An antibody Fv against ribosomal protein uL23

The surface this antibody covers is a stretch of loop rich in small and polar residues, bordered by helices and strand edges. It belongs to the target, large ribosomal subunit protein uL23 of Neisseria meningitidis serogroup A. All structures and binding changes described here are a computer model's predictions, not laboratory observations.

The target sequence: MGMNQQRLTQVILAPIVSEKSNVLAEKRNQMTFKVLANATKPEIKAAVELLFGVQVASVTTVTTKGKTKRFGRTLGRRSDVKKAYVSLAAGQELDLEAAAAAADKE

The starting antibody: VH: EVQLVESGGGLVQPGGSLRLSCAASGYNFKLLPMHWVRQAPGKGLEWVARVRPARGTASYNQKFKGRFTLSVDNSKNTAYLQMNSLRAEDTAVYYCARDNLSWWGQGTLVTVSS VL: DIQMTQSPSSLSASVGDRVTITCRSSQSIIDSNGYNALHWYQQKPGKAPKLLIYTASNLESGVPSRFSGSGSGTDFTLTISSLQPEDFATYFCSQNLNRRWTFGQGTKVEIK

Computed backbone of the complex, before any changes:
């Protein structure tokens, strides 16, 4: 896989921290991220592995359409939001609080 | 680059104690579990313990029945294995390994002999 | 504890041969997410183990594509499609269901 390492550092926009995502992490060993709308599953896998040093078993993505937004005379549309649900390798642990703290500094 | 460096191995008499260290660098130490795994000469691999550095919580292979204690010092990115009441059968190379045993140090030899 | 049994204990093969190593667990090692908690390692003399395959069939980064893993439940296979001189080593399977590791006894691969 000849992926650009600069691209990989841009694919993961933010971890999504919520009651639902915390339950997924605890019960299913699954992390939730906001990702670039044009990110592919192989790119998301490689990016998570690079960023956190973990092994990824699978990736599932969901895209939510952006809504139209007006600011003054300008009419714009929010970007589509793409979420990635990243299942880690069997038995793997990732400390969510430490991961969130690392993401904030970047 | 990720590096795990074990130290503290050596010769010890039966009944003695030894503390092993695993110094980690090249990644965020708190993100991932750290393990100790041992290998007696010419034998297979045996999992000893793991610790979650951010929590300081450890779990152990029950075979060692409280003789070994795994701890961390997050300010030094270091895990420690305190081994007490050592026996000849504890003679082994002790490895630290990160995560899901995906990255290993080079090991430190512990010899328990009179 | 879940016992892991490898077969064969050792083998000799020529460069270019297809090599198959099997690993059987004493009980199913499918986790609550449906993933096989089975991993394969290579160990060369005097060196630490190196991860080859995780979660039964996922190739670790930097591992040559001639290595592959298959199987589910209790029966697992590591395959080297075309044996190379650098593949002389001992191979271990491990399971980590419930985050408690046990290892197979190892399979020594010798190249003629």
């Amino acid at each position: 896989m000849g992926m650009n390492q600069q691209r990989l550092t841009q694919v993961i926009l933010a971890p999504i921290v919520s009651e639902k995502s915390n339950v997924l992490a605890e019960k299913r060993n699954q992390m939730t991220f906001k990702v670039l709308a044009n990110a592919t599953k192989p790119e998301i896998k490689a990016a998570v592995e690079l960023l956190f040093g973990v092994q990824v078993a699978s990736v599932t993505t969901v895209t939510t359409k952006g809504k139209t937004k007006r600011f003054g005379r300008t009419l714009g549309r929010r970007s589509d939001v793409k979420k990635a649900y990243v299942s880690l390798a069997a038995g793997q642990e990732l400390d969510l609080e430490a991961a969130a703290a690392a993401a904030d500094k970047e | 680059e990720v590096q795990l460096v074990e130290s503290g191995g050596g010769l010890v008499q039966p009944g003695g104690s030894l503390r092993l260290s695993c110094a980690a660098s090249g990644y965020n130490f708190k993100l991932l579990p750290m393990h100790w795994v041992r290998q007696a000469p010419g034998k297979g691999l045996e999992w000893v313990a793991r610790v979650r550095p951010a929590r300081g919580t450890a779990s152990y292979n029950q075979k060692f029945k409280g003789r070994f204690t795994l701890s961390v010092d997050n300010s030094k990115n270091t895990a420690y294995l305190q081994m007490n009441s050592l026996r000849a059968e504890d003679t082994a190379v002790y490895y630290c390994a990160r995560d899901n045993l995906s990255w290993w140090g080079q090991g430190t030899l512990v010899t328990v002999s009179s | 504890d879940i016992q892991m049994t490898q077969s064969p204990s050792s083998l000799s093969a020529s460069v270019g041969d297809r090599v198959t190593i099997t690993c059987r667990s004493s009980q199913s090692i499918i986790d609550s997410n449906g993933y096989n908690a089975l991993h394969w390692y290579q160990q060369k003399p005097g060196k630490a183990p190196k991860l080859l395959i995780y979660t039964a069939s996922n190739l670790e980064s930097g591992v040559p594509s001639r290595f592959s893993g298959s199987g589910s439940g209790t029966d697992f296979t590591l395959t080297i499609s075309s044996l190379q001189p650098e593949d002389f080593a001992t191979y271990f399977c491990s399971q980590n269901l419930n985050r408690r590791w046990t290892f197979g006894q190892g399979t020594k691969v010798e190249i003629k």

Numbering runs sequentially along each chain. Antibody residues are marked heavy or light, and unmarked residues are the target's. Each mutant is made from, and compared with, the best design so far, called the incumbent.

1. What happens with heavy Lys30Asn and heavy Asp99Leu together? Predicted affinity is far lower. Heavy Lys30 only grazes Asp95 and Ala98, while heavy Asp99, in CDR-H3, hydrogen-bonds to Gln92. Leucine cannot make that bond, but the mutant has no reliable pose, and neither mutation can be singled out.

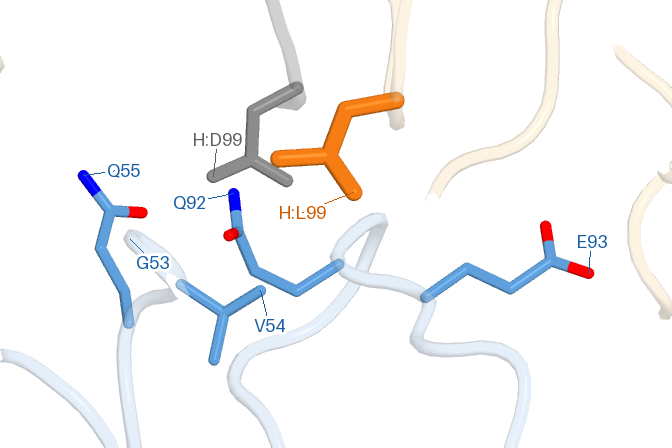
Heavy Asp99Leu near Gln55, Gln92 and Glu93, with the old side chain gray, the new one orange and target residues blue. Only one of the repeated predictions is pictured each time, with dashes for its possible hydrogen bonds; only those that persist from model to model count as bonds in the text.

2. How does light Ile30Thr, in CDR-L1, fare? It is predicted to weaken binding greatly. The isoleucine has no lasting contact with the target and the mutant's placement is uncertain, so contacts offer no explanation.

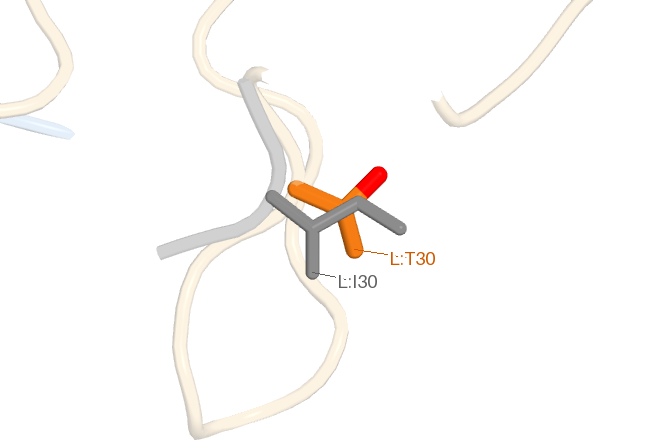
Light Ile30Thr laid onto the incumbent's pose, with no target residue close enough to draw.

3. And heavy Ala54Lys, in CDR-H2? Predicted affinity is about the same, so the incumbent stays. Lysine rests against Asp95 as alanine does, and its positive charge yields no salt bridge.

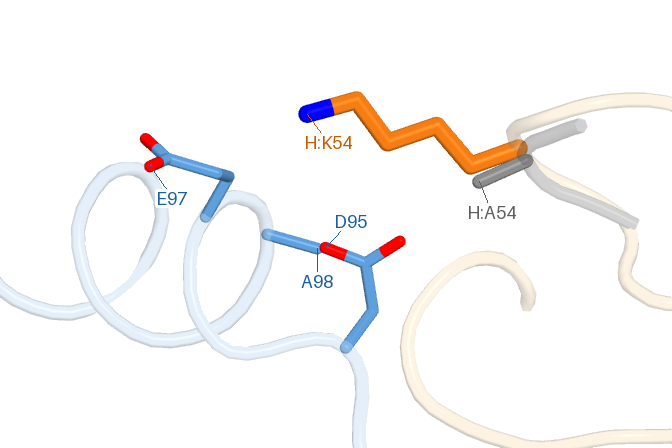
Heavy Ala54Lys with Asp95, Glu97 and Ala98.

4. What of heavy Asp99Ser with light Asp31Leu? This mutant is expected to be a much weaker binder. It replaces the aspartate bonded to Gln92 and another that just brushes Ala90. No dependable pose emerges, and either mutation could be responsible.

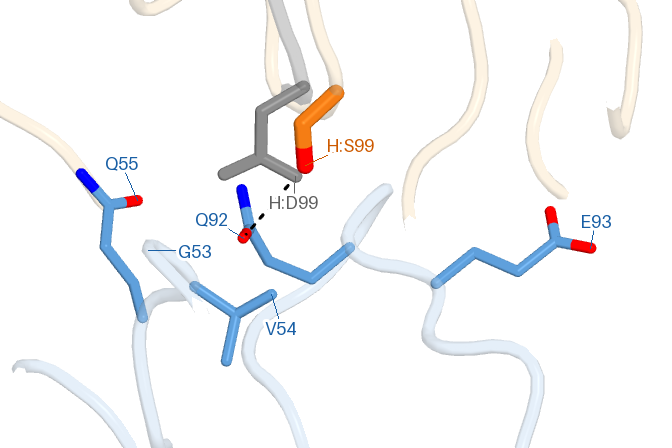
Heavy Asp99Ser near Gln55, Gln92 and Glu93.

5. Where do light Asn33Asp and light Arg99Thr lead? Predicted affinity is much lower. Light Asn33 hydrogen-bonds to the Arg28 backbone, and light Arg99 lies across Gly91 and Glu93, with backbone hydrogen bonds and a salt bridge. Threonine may be too short to cover that loop, though no trustworthy pose is available to check.

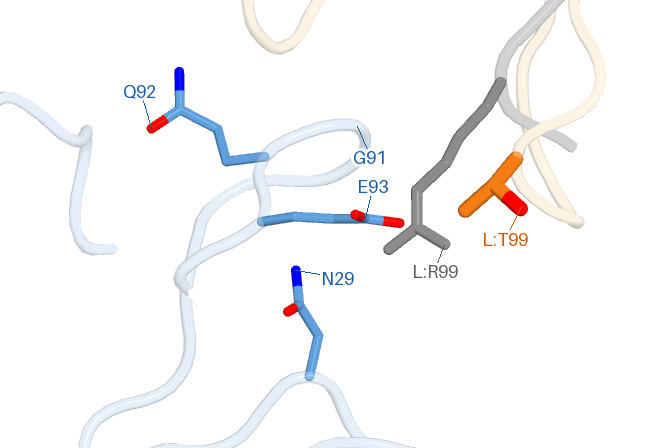
Light Arg99Thr near Gly91, Gln92 and Glu93.

6. What follows from heavy Asn28Phe and heavy Arg52Ser? The pair is predicted to weaken binding sharply. Heavy Asn28 hardly reaches Ala98 and Ala102, whereas heavy Arg52 forms a salt bridge with Glu93 that serine cannot. The mutant cannot be placed confidently, so the cause remains open.

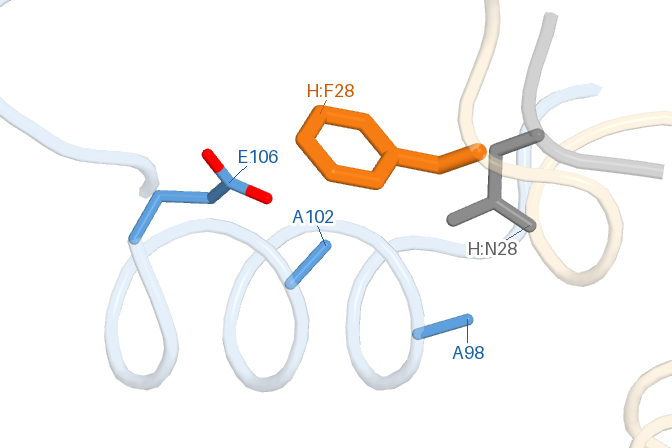
Heavy Asn28Phe with Ala98, Ala102 and Glu106.

7. How about heavy Asn100Arg with light Tyr54Glu? A far weaker binder is expected, with no settled pose. Heavy Asn100 hydrogen-bonds to the Ala90 backbone and leans on Gln92. Light Tyr54, a framework residue, bonds to Lys45, Glu49 and the Val56 backbone while covering Gln55 and Ala89. Glutamate would remove the ring and bring like charge near Glu49, but its share of the loss is unknown.

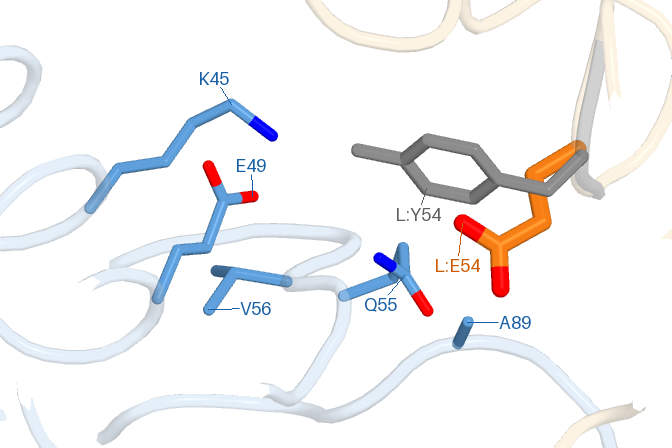
Light Tyr54Glu laid onto the incumbent's pose, with Lys45, Glu49, Gln55, Val56 and Ala89.

8. What do heavy Asn100Asp and heavy Ser102Asn do to CDR-H3? They are predicted to weaken binding. Heavy Ser102 only skims Gln55. At heavy 100, aspartate lacks the amide that can donate a hydrogen bond, and its charge may sit poorly by the Ala90 backbone, although the pose is too uncertain to tell.

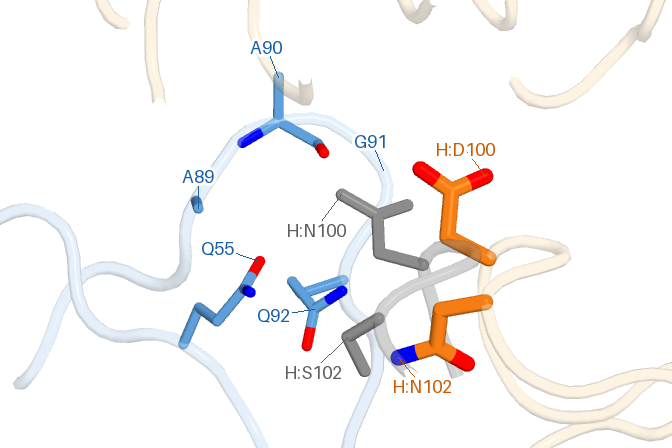
Heavy Asn100Asp and Ser102Asn near Gln55, Ala90 and Gln92.

9. What comes of light Asn58Ile with light Arg99Tyr? Predicted affinity is higher, and this mutant becomes the incumbent. Isoleucine settles against Ala57, which asparagine scarcely reaches. Tyrosine still covers Gly91 and Glu93 but gives up arginine's salt bridge and hydrogen bonds. Elsewhere, light Thr55 loses its bond to Ala90, and heavy Asp99 its packing on Gln92. Nonpolar contact seems to outweigh these losses, though the credit cannot be divided.

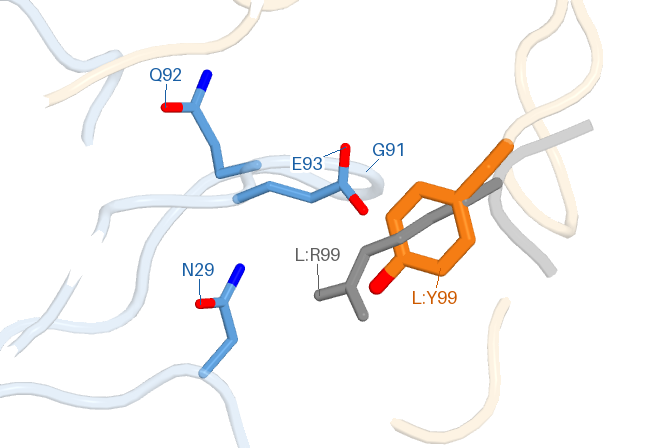
Light Arg99Tyr with Gly91, Gln92 and Glu93.

10. How does heavy Asn100Arg fare alongside light Tyr35Phe? The combination is predicted to weaken binding severely, leaving no credible pose. Light Tyr35 lies against Ala57 and Ser87 and hydrogen-bonds to Ser58. Phenylalanine lacks the hydroxyl for that bond, but the arginine, also present in mutant 7, could account for the loss.

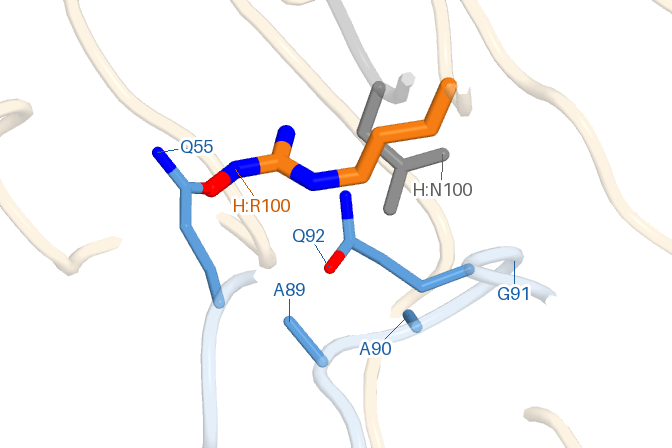
Heavy Asn100Arg near Gln55, Ala90 and Gln92.

11. What does heavy Leu31Tyr do in CDR-H1? Predicted affinity is lower. Both residues nestle against Phe52, Leu94, Ala98 and Ala99 and share a main-chain hydrogen bond with Asp95. The contacts do not explain the difference; perhaps this hydrophobic patch suits leucine better than a larger, polar-tipped ring.

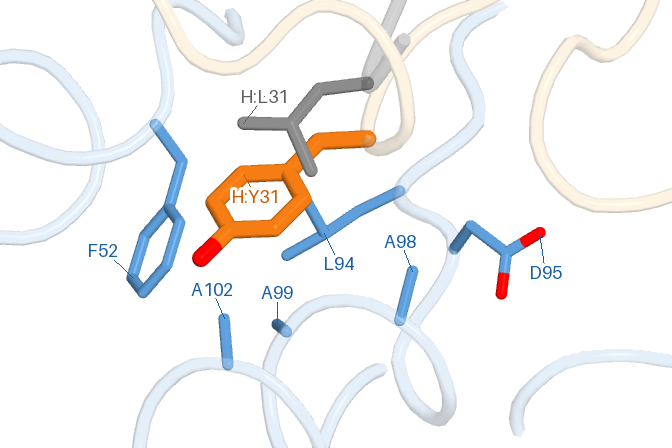
Heavy Leu31Tyr with Phe52, Leu94, Asp95, Ala98 and Ala99.

12. And light Tyr35Leu with light Glu60Tyr? The mutant is expected to be a stronger binder and takes over as incumbent. Leucine packs against Ala90, abandoning tyrosine's contacts with Ala57, Ser58 and Ser87. The new ring at light 60 rests on Gln55, which glutamate by now only brushes. Light Thr55 regains its Ala90 bond, while heavy Asp99 loses its bond to Gln92. Closer packing at either site may explain the gain.

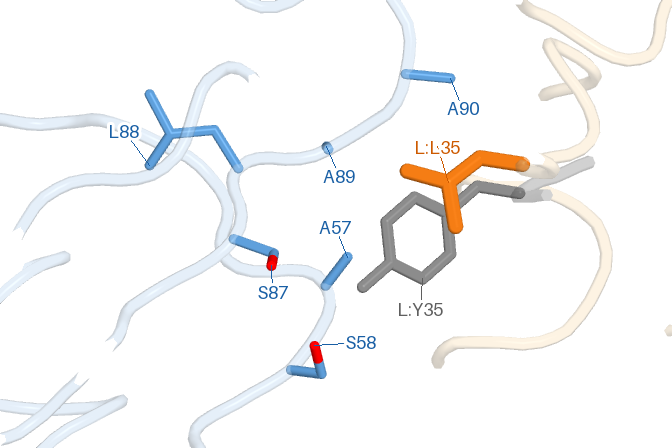
Light Tyr35Leu with Ala57, Ser58, Ser87 and Ala90.

13. What does heavy Asn100Arg do alone? Predicted affinity is far lower, again without a reliable pose. This time the arginine is isolated as the cause. A long, charged side chain probably fits badly in asparagine's place beside Ala90 and Gln92.

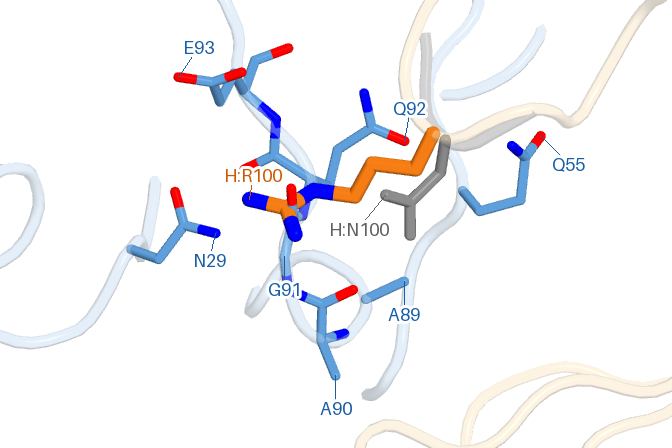
Heavy Asn100Arg laid onto the incumbent's pose, near Gln55, Ala90 and Gln92.

14. What about heavy Arg55Lys with heavy Ser102Arg? Together they are predicted to weaken binding. Heavy Arg55 forms salt bridges with Asp95 and Glu97, and lysine keeps only the first. The new arginine bonds to the Gly53 backbone and presses on Gln55, while light Tyr60 loses Gln55 and light Leu35 loses Ala90. It may be crowding out useful packing, but the missing bridge could matter too.

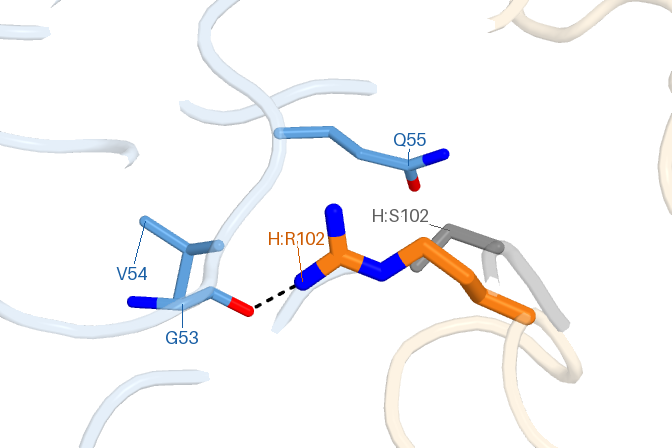
Heavy Ser102Arg with Gly53, Val54 and Gln55.

15. How do heavy Pro33Ala and heavy Asp99Asn compare? Predicted affinity hardly moves, and the incumbent stands. Alanine keeps proline's contact with Glu93 and, having a free backbone NH, adds a main-chain hydrogen bond. Asparagine bonds to Gln92 and the Glu93 backbone, where aspartate now makes only glancing contact. However, heavy Arg98 loses its bond to Gly53 and light Thr55 its bond to Ala90, so gains and losses may cancel.

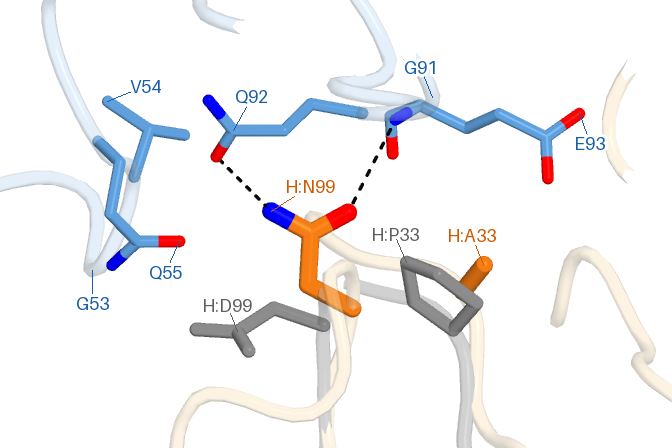
Heavy Asp99Asn and Pro33Ala with Gly53, Gln92 and Glu93.

16. What results from heavy Asn100Ser with light His39Met? An equally strong binder is expected, roughly, and neither mutation is kept. Serine only grazes the loop from Ala90 to Gln92, and methionine loses histidine's faint contact with Ala90. Heavy Asp99 recovers its Gln92 bond amid other shifts. Asparagine's bond to Ala90 therefore looks dispensable.

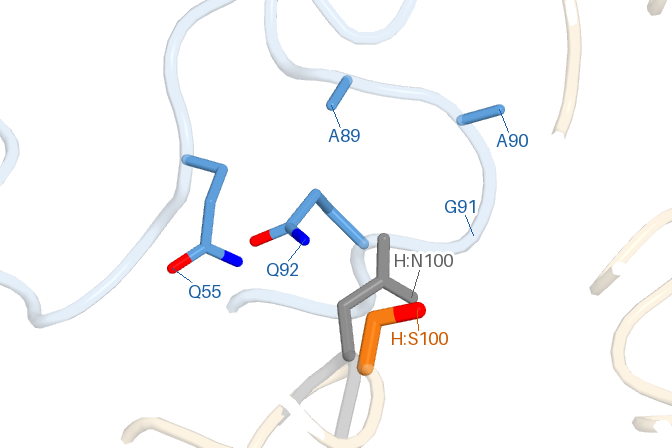
Heavy Asn100Ser near Ala90, Gly91 and Gln92.

17. And heavy Asn100Leu on its own? It is predicted to strengthen binding, making this mutant the incumbent. Leucine gives up the Ala90 hydrogen bond but packs against both Gln55 and Gln92. Heavy Arg50 also gains packing on Glu93, and light Thr55 on Ala90. Taken with the arginine, aspartate and serine mutants, this suggests a site that prefers an uncharged side chain and rewards a medium-sized hydrophobic one.

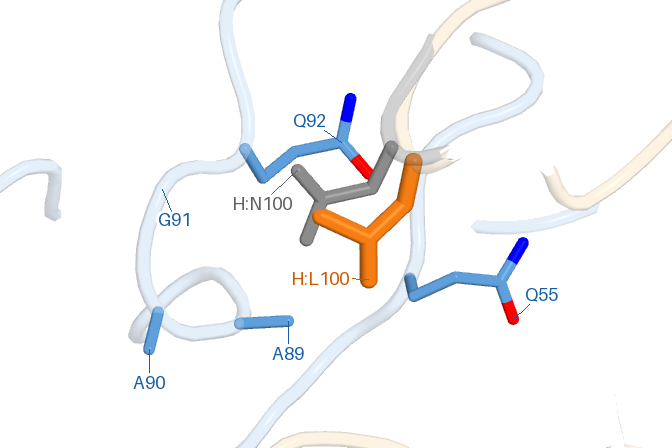
Heavy Asn100Leu with Gln55, Ala90 and Gln92.

The best design overall carries heavy Asn100Leu and light Tyr35Leu, Asn58Ile, Glu60Tyr and Arg99Tyr. Its predicted affinity is far higher than the starting antibody's, and its modelled interface is moderately confident.

Its sequence: VH: EVQLVESGGGLVQPGGSLRLSCAASGYNFKLLPMHWVRQAPGKGLEWVARVRPARGTASYNQKFKGRFTLSVDNSKNTAYLQMNSLRAEDTAVYYCARDLLSWWGQGTLVTVSS VL: DIQMTQSPSSLSASVGDRVTITCRSSQSIIDSNGLNALHWYQQKPGKAPKLLIYTASILYSGVPSRFSGSGSGTDFTLTISSLQPEDFATYFCSQNLNYRWTFGQGTKVEIK

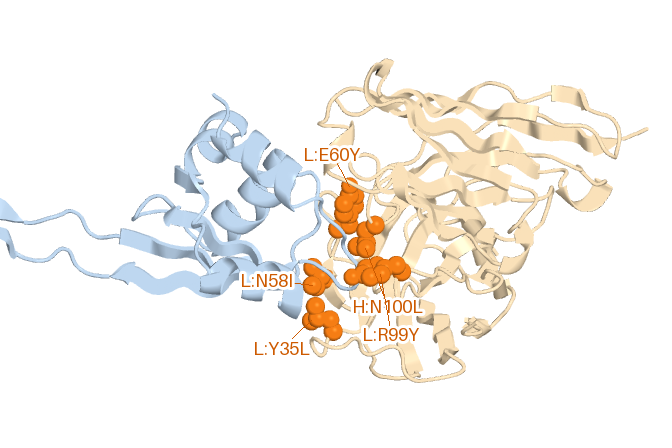
The final complex, with the target pale blue, the antibody pale orange and the mutated side chains as orange spheres.

What, then, does this target want? The predictions favor uncharged packing along its loops: leucine at heavy 100 against Gln55 and Gln92, and leucine at heavy 31 on the patch around Phe52 and Leu94. They also favor, though only as tested pairs, light Ile58 on Ala57 with light Tyr99 over Gly91 and Glu93, and light Leu35 on Ala90 with light Tyr60 on Gln55.

Polar contacts persist around that packing, although their individual worth is untested. Heavy Arg50 and Arg55 pair with Glu93 and Asp95, and light Tyr54 bonds to Lys45 and Glu49. Heavy Arg98 and light Asn33, Thr55 and Asn96 bond to the target's backbone.

The predictions argue against arginine, and possibly aspartate, at heavy 100, tyrosine at heavy 31 and threonine at light 30. Nor do they favor hydrogen bonds for their own sake, since each improvement gives up at least one while adding packing.